The target is an acyl-CoA thioesterase from Alphaproteobacteria.

Target sequence: MTALATSFETAFLHTQAVEEDDIDFMGHVNNLVYLRWAGEMAERHWQAVASDDLQAAGLWVVLRHEIDYLRELKRGEEVELRTWVDPVKGVRCPRHVDIRKAGADKPSARVLTTWTFIDAETHRPKRLPPEMKALFGM

Starting minibinder: LNWKPEVLDALRDEDGEKFVIEDIIQNKDVTLFIVENEDGKQLEVPYEELSNFKLLKKFEDFDPKLDKDEEIMNAYVLVLREKLKQ

Structure prediction before any mutation:
Amino acid sequence: MTALATSFETAFLHTQAVEEDDIDFMGHVNNLVYLRWAGEMAERHWQAVASDDLQAAGLWVVLRHEIDYLRELKRGEEVELRTWVDPVKGVRCPRHVDIRKAGADKPSARVLTTWTFIDAETHRPKRLPPEMKALFGM
Amino acid sequence: LNWKPEVLDALRDEDGEKFVIEDIIQNKDVTLFIVENEDGKQLEVPYEELSNFKLLKKFEDFDPKLDKDEEIMNAYVLVLREKLKQ
Repeated sequence: MTALATSFETAFLHTQAVEEDDIDFMGHVNNLVYLRWAGEMAERHWQAVASDDLQAAGLWVVLRHEIDYLRELKRGEEVELRTWVDPVKGVRCPRHVDIRKAGADKPSARVLTTWTFIDAETHRPKRLPPEMKALFGM
Repeated sequence: LNWKPEVLDALRDEDGEKFVIEDIIQNKDVTLFIVENEDGKQLEVPYEELSNFKLLKKFEDFDPKLDKDEEIMNAYVLVLREKLKQ
């Protein structure tokens, strides 16, 4: 049974190193990289939990990003990335990504992204199918 | 306004023309709404002029089984396709 990612404590976790391409000439992670990592976490989680039929049926579209830049990340640091989802608000699907140095008790960045699901062929917005709601604990 | 405008909320102007909010551009002095109709016509609407529009539907309340307005649906699709490219 796949664990539901509905809180920081149950989040879908990924760890990775800060790479040279992630940093600016000052040796800190570029602010735009945090958003790229957040999008990659959403994709990883979706691909890990969605059936082939669901992945073929629809596409996720970002409506809005909200991000707090709290602490810098530096060259060579290990990063813990956690993602989880809030309950769906109609067709608006909020996703959190917490980004922090491995082992830290405070985040370097917090990302909240509002997603909506659209039909892959018509691009019309669609309500989440029951299978999807069950995957996210909605 | 007594409601919070959000991306893809559906509106009607004084002439009855239907739009959806494509984008909200905000700084400390100005809030500007980019709205789009089913034909791709875009308007820039300052916050103080948004009261001249009537809210038709919050996007979170959208239900394809109930909401059959094709003008709004066509506008959704145009906006969503544009955002998908980003």

All structures and binding effects described here are computed estimates that await experimental confirmation.

## Candidate 1: positions 80 and 84

L80→I + L84→F is worth a look, because it is predicted to impair binding severely. In the starting design, both leucines lie in helix 2, with L80 against target V61, I118 and P125 and L84 against target L59 and V61. The variant cannot be placed reliably on the target. Both new residues are hydrophobic, so shape may be the difficulty, though neither can be singled out.

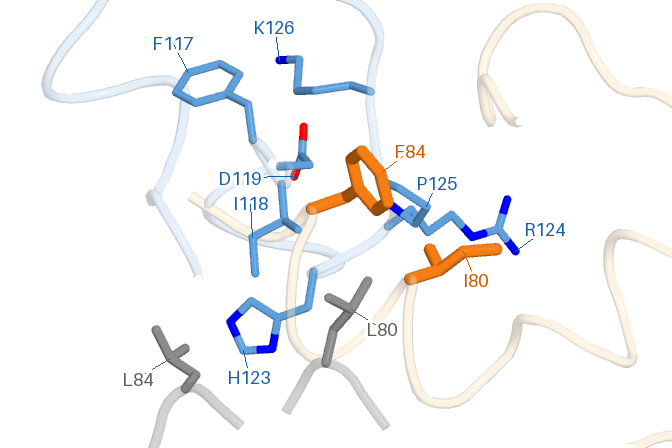
L80→I + L84→F overlaid on the starting pose near target I118, H123 and P125, with old side chains gray, new ones orange and target residues blue. Here and below, any dashes link polar atoms that lie close in one sampled model; the text counts only contacts that most of the models share.

## Candidate 2: positions 62 and 81

Against the target, the F62→Q + R81→Y variant is predicted to perform far worse than the current lead, still the starting design. Binder loop residue F62 rests on target P125, while R81 in helix 2 hydrogen-bonds to target H123. No dependable complex emerges, perhaps because glutamine lacks the ring that suits proline, or tyrosine lacks arginine's flexible reach.

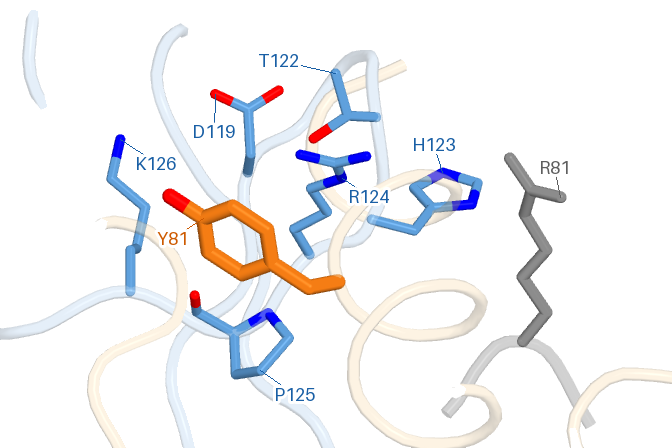
R81→Y overlaid on the earlier pose, near target T122, H123 and R124.

## Candidate 3: position 8

L8→M on the binder: predicted binding is sharply down. L8, in strand 1, touches target L63, and with methionine the binder's placement becomes uncertain. Since both side chains are nonpolar, the result suggests that this contact depends on leucine's particular shape.

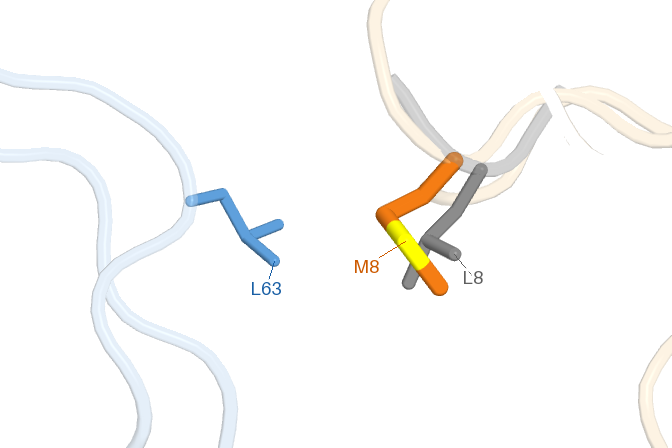
L8→M overlaid on the earlier pose, beside target L63.

## Candidate 4: position 65

The K65→E substitution seems to help predicted binding. The binder's loop lysine has no lasting contact with the target, whereas glutamate lies against target R127, and neighbouring binder P64 gains a contact with target P125. Exchanging a positive charge for a negative one beside an arginine plausibly lets the loop settle. This variant becomes the current lead.

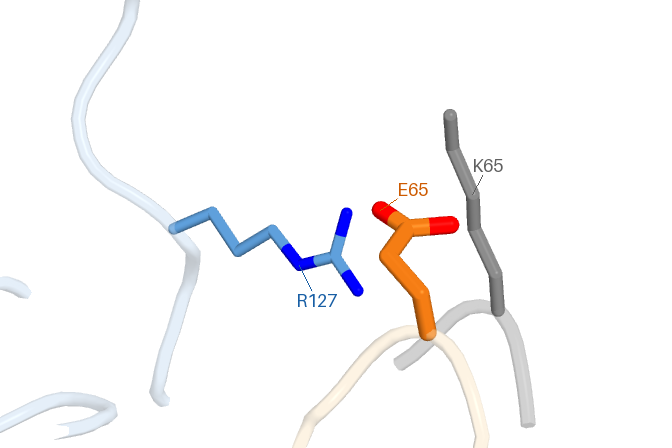
K65→E beside target R127.

## Candidate 5: positions 63 and 80

D63→Q + L80→E merits attention, because it greatly weakens modelled binding. In the lead, loop residue D63 forms a salt bridge with target R127, and binder L80 covers target V61 and P125. The variant has no reliable bound arrangement. It removes a charge from an ion pair and adds one against a nonpolar patch, and either could be costly.

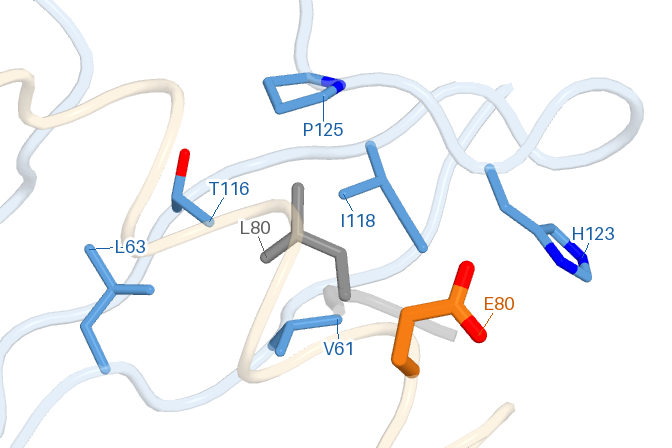
L80→E among target V61, I118 and P125.

## Candidate 6: positions 70 and 77

The E70→A + V77→N variant is expected to perform far worse than the current lead. Both helix 2 residues engage target R124, E70 through a salt bridge and V77 through packing that extends to target H123. Alanine cannot keep the ion pair, and asparagine makes a nonpolar contact polar. With no trustworthy complex to inspect, their shares in the loss remain unknown.

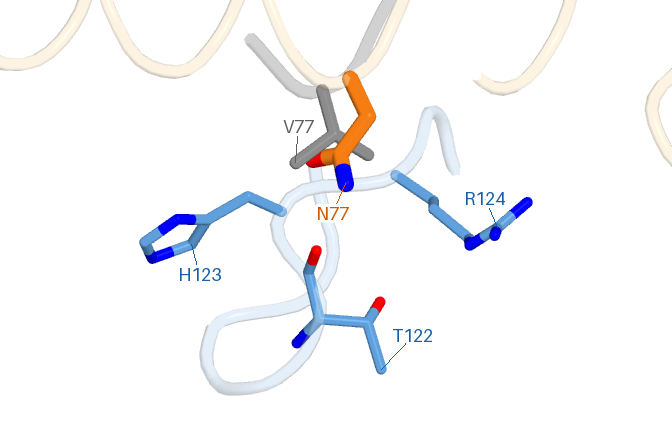
V77→N near target T122, H123 and R124.

## Candidate 7: positions 8 and 73

L8→V + M73→F on the binder: computed binding falls steeply. In the lead, L8 meets target L63, and M73 in helix 2 lies along target R124 and P125. The variant finds no clear placement. Valine shortens a side chain already sensitive to replacement, while a rigid phenyl ring may fit less easily than flexible methionine.

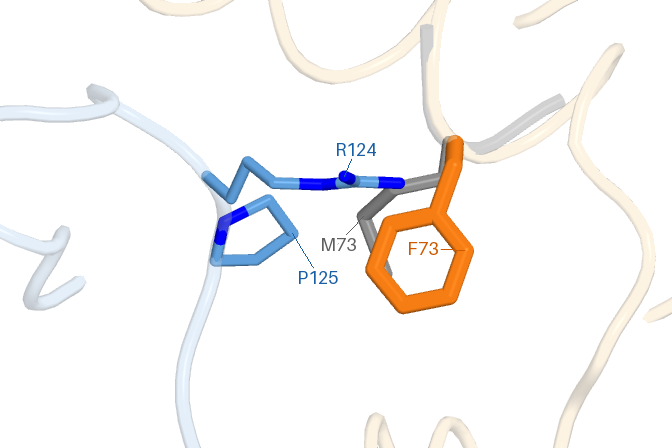
M73→F beside target R124 and P125.

## Candidate 8: position 77

The V77→Q substitution seems to do little to predicted binding. Valine sits against target H123 and R124. Glutamine keeps the R124 contact and hydrogen-bonds to both that arginine and the target T122 backbone. Binder N74 also gains a hydrogen bond to target R124, while binder M73 loses touch with target P125. The new bonds may only repay the lost packing and the cost of taking polar groups out of water. The lead keeps valine.

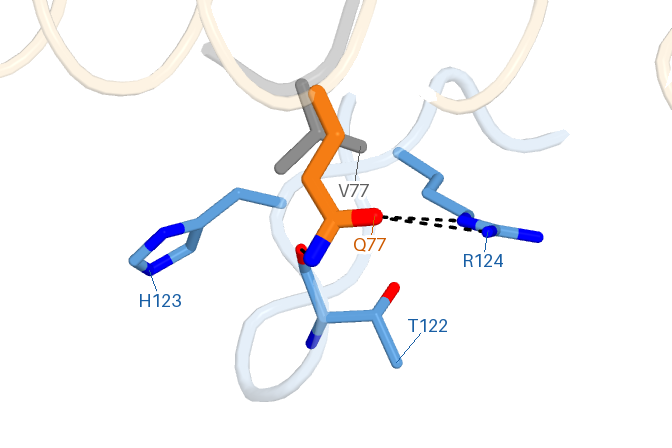
V77→Q with target T122, H123 and R124.

## Candidate 9: positions 60 and 80

E60→R + L80→I deserves a look, because it improves predicted binding. In helix 2, isoleucine keeps leucine's contacts with target V61 and P125 and adds I118. In the loop, arginine still touches target R92, but a salt bridge gives way to neighbouring positive charges. Elsewhere, target R64 gains packing from binder V7, a salt bridge from D23 and a backbone hydrogen bond from I24, while binder P64 leaves target P125.

The added contacts may outweigh the repulsion, although neither substitution is tested alone. Both pass into the current lead, joining E65.

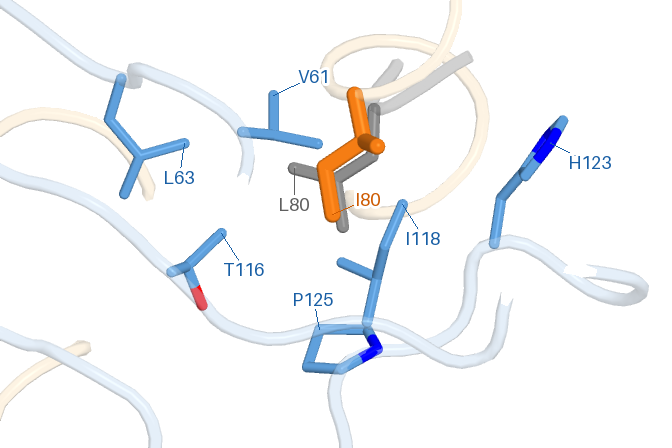
L80→I among target V61, I118 and P125.

## Candidate 10: positions 24 and 81

Against the target, the I24→Y + R81→T variant is modelled as far worse than the current lead. I24, in strand 2, makes the backbone hydrogen bond to target R64, and binder R81 bonds to and rests against target H123. The variant's position is unresolved. Threonine may be too short to reach the histidine, or tyrosine's bulk may disturb the strand.

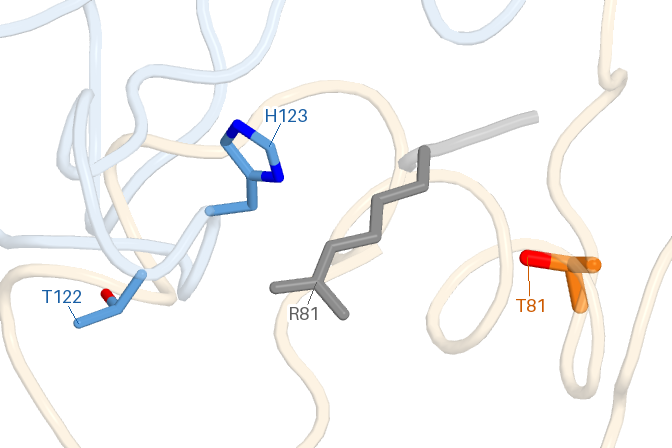
R81→T overlaid on the earlier pose, near target T122 and H123.

## Candidate 11: positions 34 and 64

I34→L + P64→E on the binder: predicted binding drops far below the current lead. I34, in strand 3, makes no persistent target contact, whereas loop residue P64 nestles against target V91, K126 and R127. No convincing complex results. The loop substitution is closer to the interface, but an indirect effect from the strand cannot be excluded.

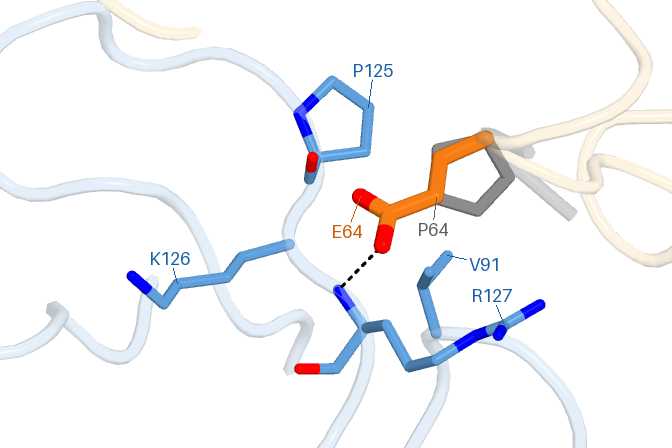
P64→E near target V91, K126 and R127.

## Candidate 12: position 64

The P64→E substitution alone seems to hurt predicted binding badly. Glutamate keeps the contact with target K126 and hydrogen-bonds to the target R127 backbone, but gives up proline's packing against V91 and R127. Binder E65 also loses target R127, and binder D23 loses its salt bridge to target R64. Gains elsewhere, including a salt bridge from binder E6 to target R92, apparently fail to compensate in this lead, which stays unchanged.

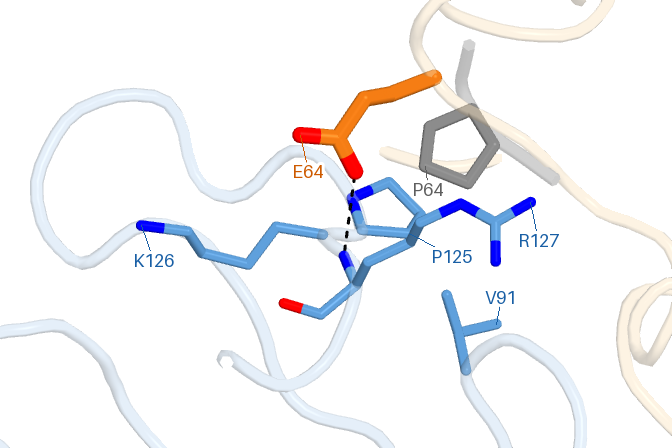
P64→E with target V91, P125, K126 and R127.

## Candidate 13: positions 64 and 70

P64→G + E70→Y is of interest, because it strongly impairs computed binding. Glycine removes the side chain that meets target V91, K126 and R127 and probably loosens the loop. Tyrosine removes the helix 2 charge that pairs with target R124. Either could explain why the variant has no well-defined position on the target.

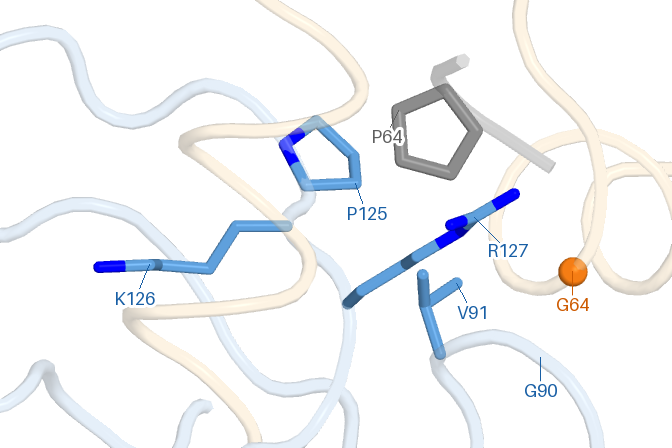
P64→G overlaid on the earlier pose, near target V91, K126 and R127.

## Candidate 14: position 84

The L84→A variant is predicted to perform far worse than the current lead. L84, near the end of helix 2, touches target V61 and H123 in the lead, and trimming it to a methyl group leaves the complex uncertain. This end of the helix appears to need a nonpolar side chain large enough to reach the target.

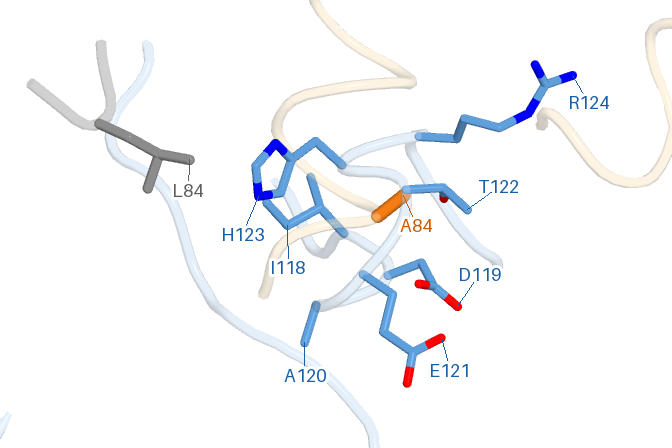
L84→A overlaid on the earlier pose, near target I118 and H123.

## Candidate 15: positions 60 and 64

R60→E + P64→E on the binder: predicted binding is sharply up. Restoring E60 replaces the like-charge encounter at target R92 with a salt bridge, and adds packing against target K89 and a main-chain hydrogen bond with target V91. Binder E64 gives up proline's V91 contact but lies against target K126 and R127, holding the latter by both a salt bridge and a hydrogen bond to its backbone. Binder E6 and V7 also engage target R92.

The same P64→E is harmful alongside R60, so its effect may depend on position 60, or the restored E60 may supply most of the gain. Both glutamates enter the current lead.

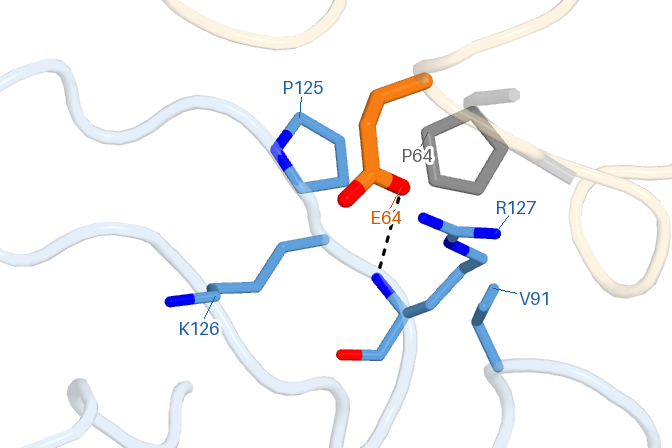
P64→E beside target V91, K126 and R127.

## Candidate 16: positions 60 and 83

The E60→D + K83→L pair seems to hurt modelled binding greatly. Binder E60 engages target K89, V91 and R92, while K83 in helix 2 touches target L63 and hydrogen-bonds to its backbone. The variant cannot be positioned with confidence. Aspartate has less reach than glutamate, and leucine's side chain cannot donate a hydrogen bond, so both may contribute.

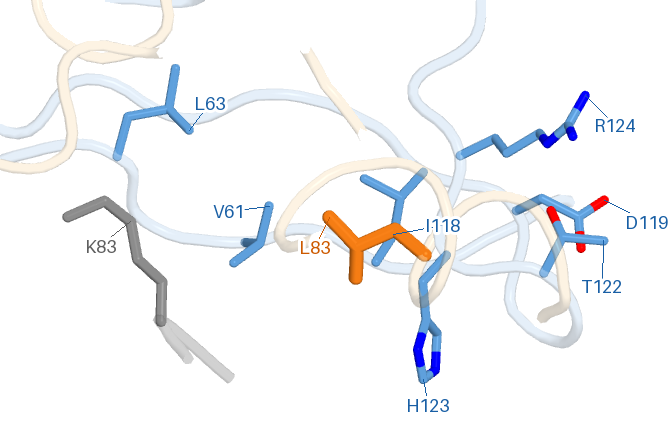
K83→L overlaid on the earlier pose, near target V61, L63 and I118.

## Candidate 17: position 60

E60→D alone is worth examining, because it is expected to impair binding severely. Aspartate keeps the salt bridge to target R92 and the contact with target K89, but loses the packing along R92 and the main-chain hydrogen bond with target V91. Binder F62 gains a contact with that valine, to little apparent benefit. Glutamate's extra methylene probably lets the ion pair and backbone bond form together.

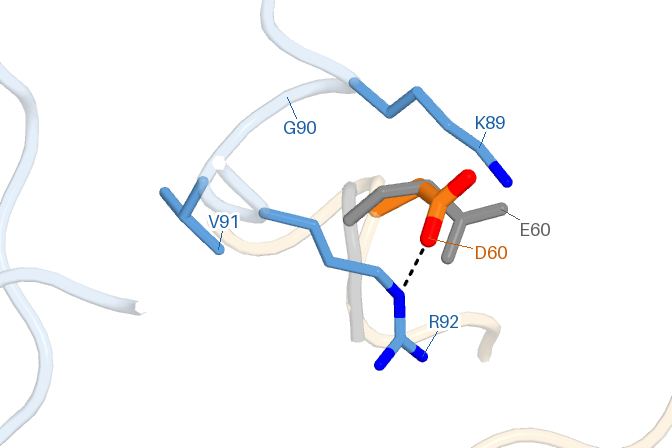
E60→D beside target K89, V91 and R92.

## Candidate 18: positions 60 and 64

Against the target, the E60→D + E64→D variant is predicted to perform worse than the current lead. D60 retains only its salt bridge to target R92. D64 still touches target K126 and pairs with R127, but loses its packing and backbone hydrogen bond there. Charge alone again seems insufficient. The contacts do not explain why this loss is milder than that of E60→D alone.

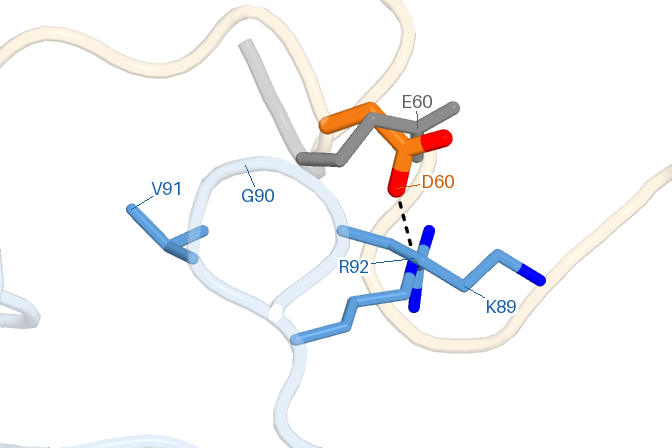
E60→D with target K89, G90, V91 and R92.

## Candidate 19: positions 6 and 59

E6→R + F59→Y on the binder: computed binding is far down. Loop residue E6 forms salt bridges with target K89 and R92, and F59, also in a loop, sits among target L63, V91, R92, T116 and P125. The variant yields no reliable complex. Arginine would face like charges, and tyrosine might bury a hydroxyl without a partner, but the two effects cannot be separated.

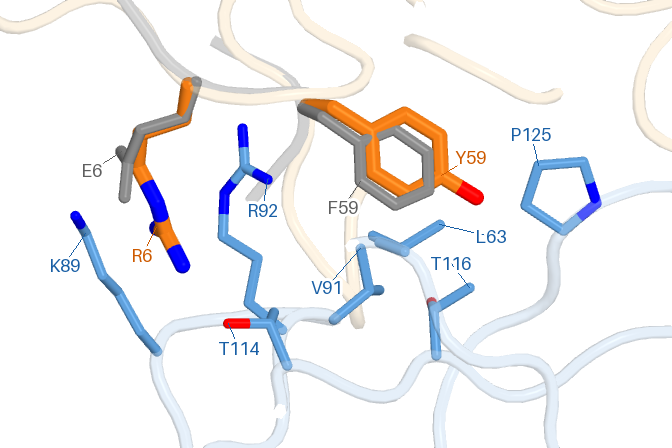
E6→R + F59→Y overlaid on the earlier pose, near target L63, K89, V91 and R92.

## The final design

Candidate 15 is the best overall, with predicted binding far better than the start. Its net substitutions are P64→E + K65→E + L80→I.

Final sequence: LNWKPEVLDALRDEDGEKFVIEDIIQNKDVTLFIVENEDGKQLEVPYEELSNFKLLKKFEDFDEELDKDEEIMNAYVLVIREKLKQ

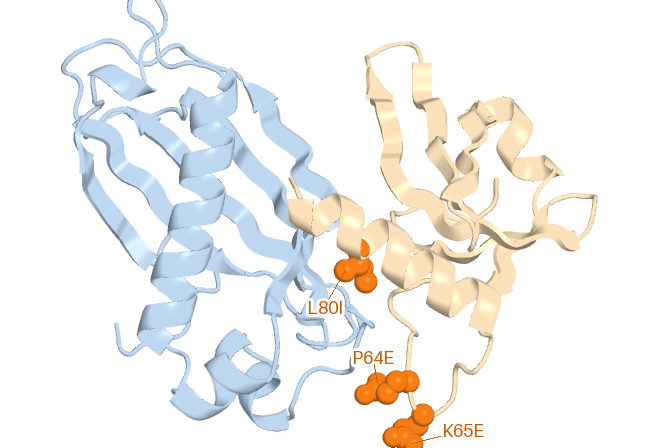
The whole final complex, with the target pale blue, the binder pale orange and side chains that differ from the start as orange spheres.

## What this target wants

The predictions favor acidic binder residues facing the target's basic loops: E6 and E60 at target K89 and R92, binder D63, E64 and E65 at target R127, and binder E70 at target R124. Length matters at position 60, where glutamate clearly outperforms aspartate. Glutamate at binder position 64 features in an improvement only alongside E60.

They also favor closely fitted nonpolar side chains. Binder L8 and F59 cover target L63, binder F59, F62, Y76 and I80 surround target P125, and binder L84 reaches target V61 and I118. Binder R81 and K83 add hydrogen bonds to target H123 and the L63 backbone, while binder position 77 accepts valine or glutamine.

The clearest things to avoid in the binder are shortening E60 or L84 and replacing L8, even conservatively. Paired substitutions suggest, less firmly, avoiding a charge at position 80, a positive residue at position 6, and the loss of the acids at positions 63 and 70.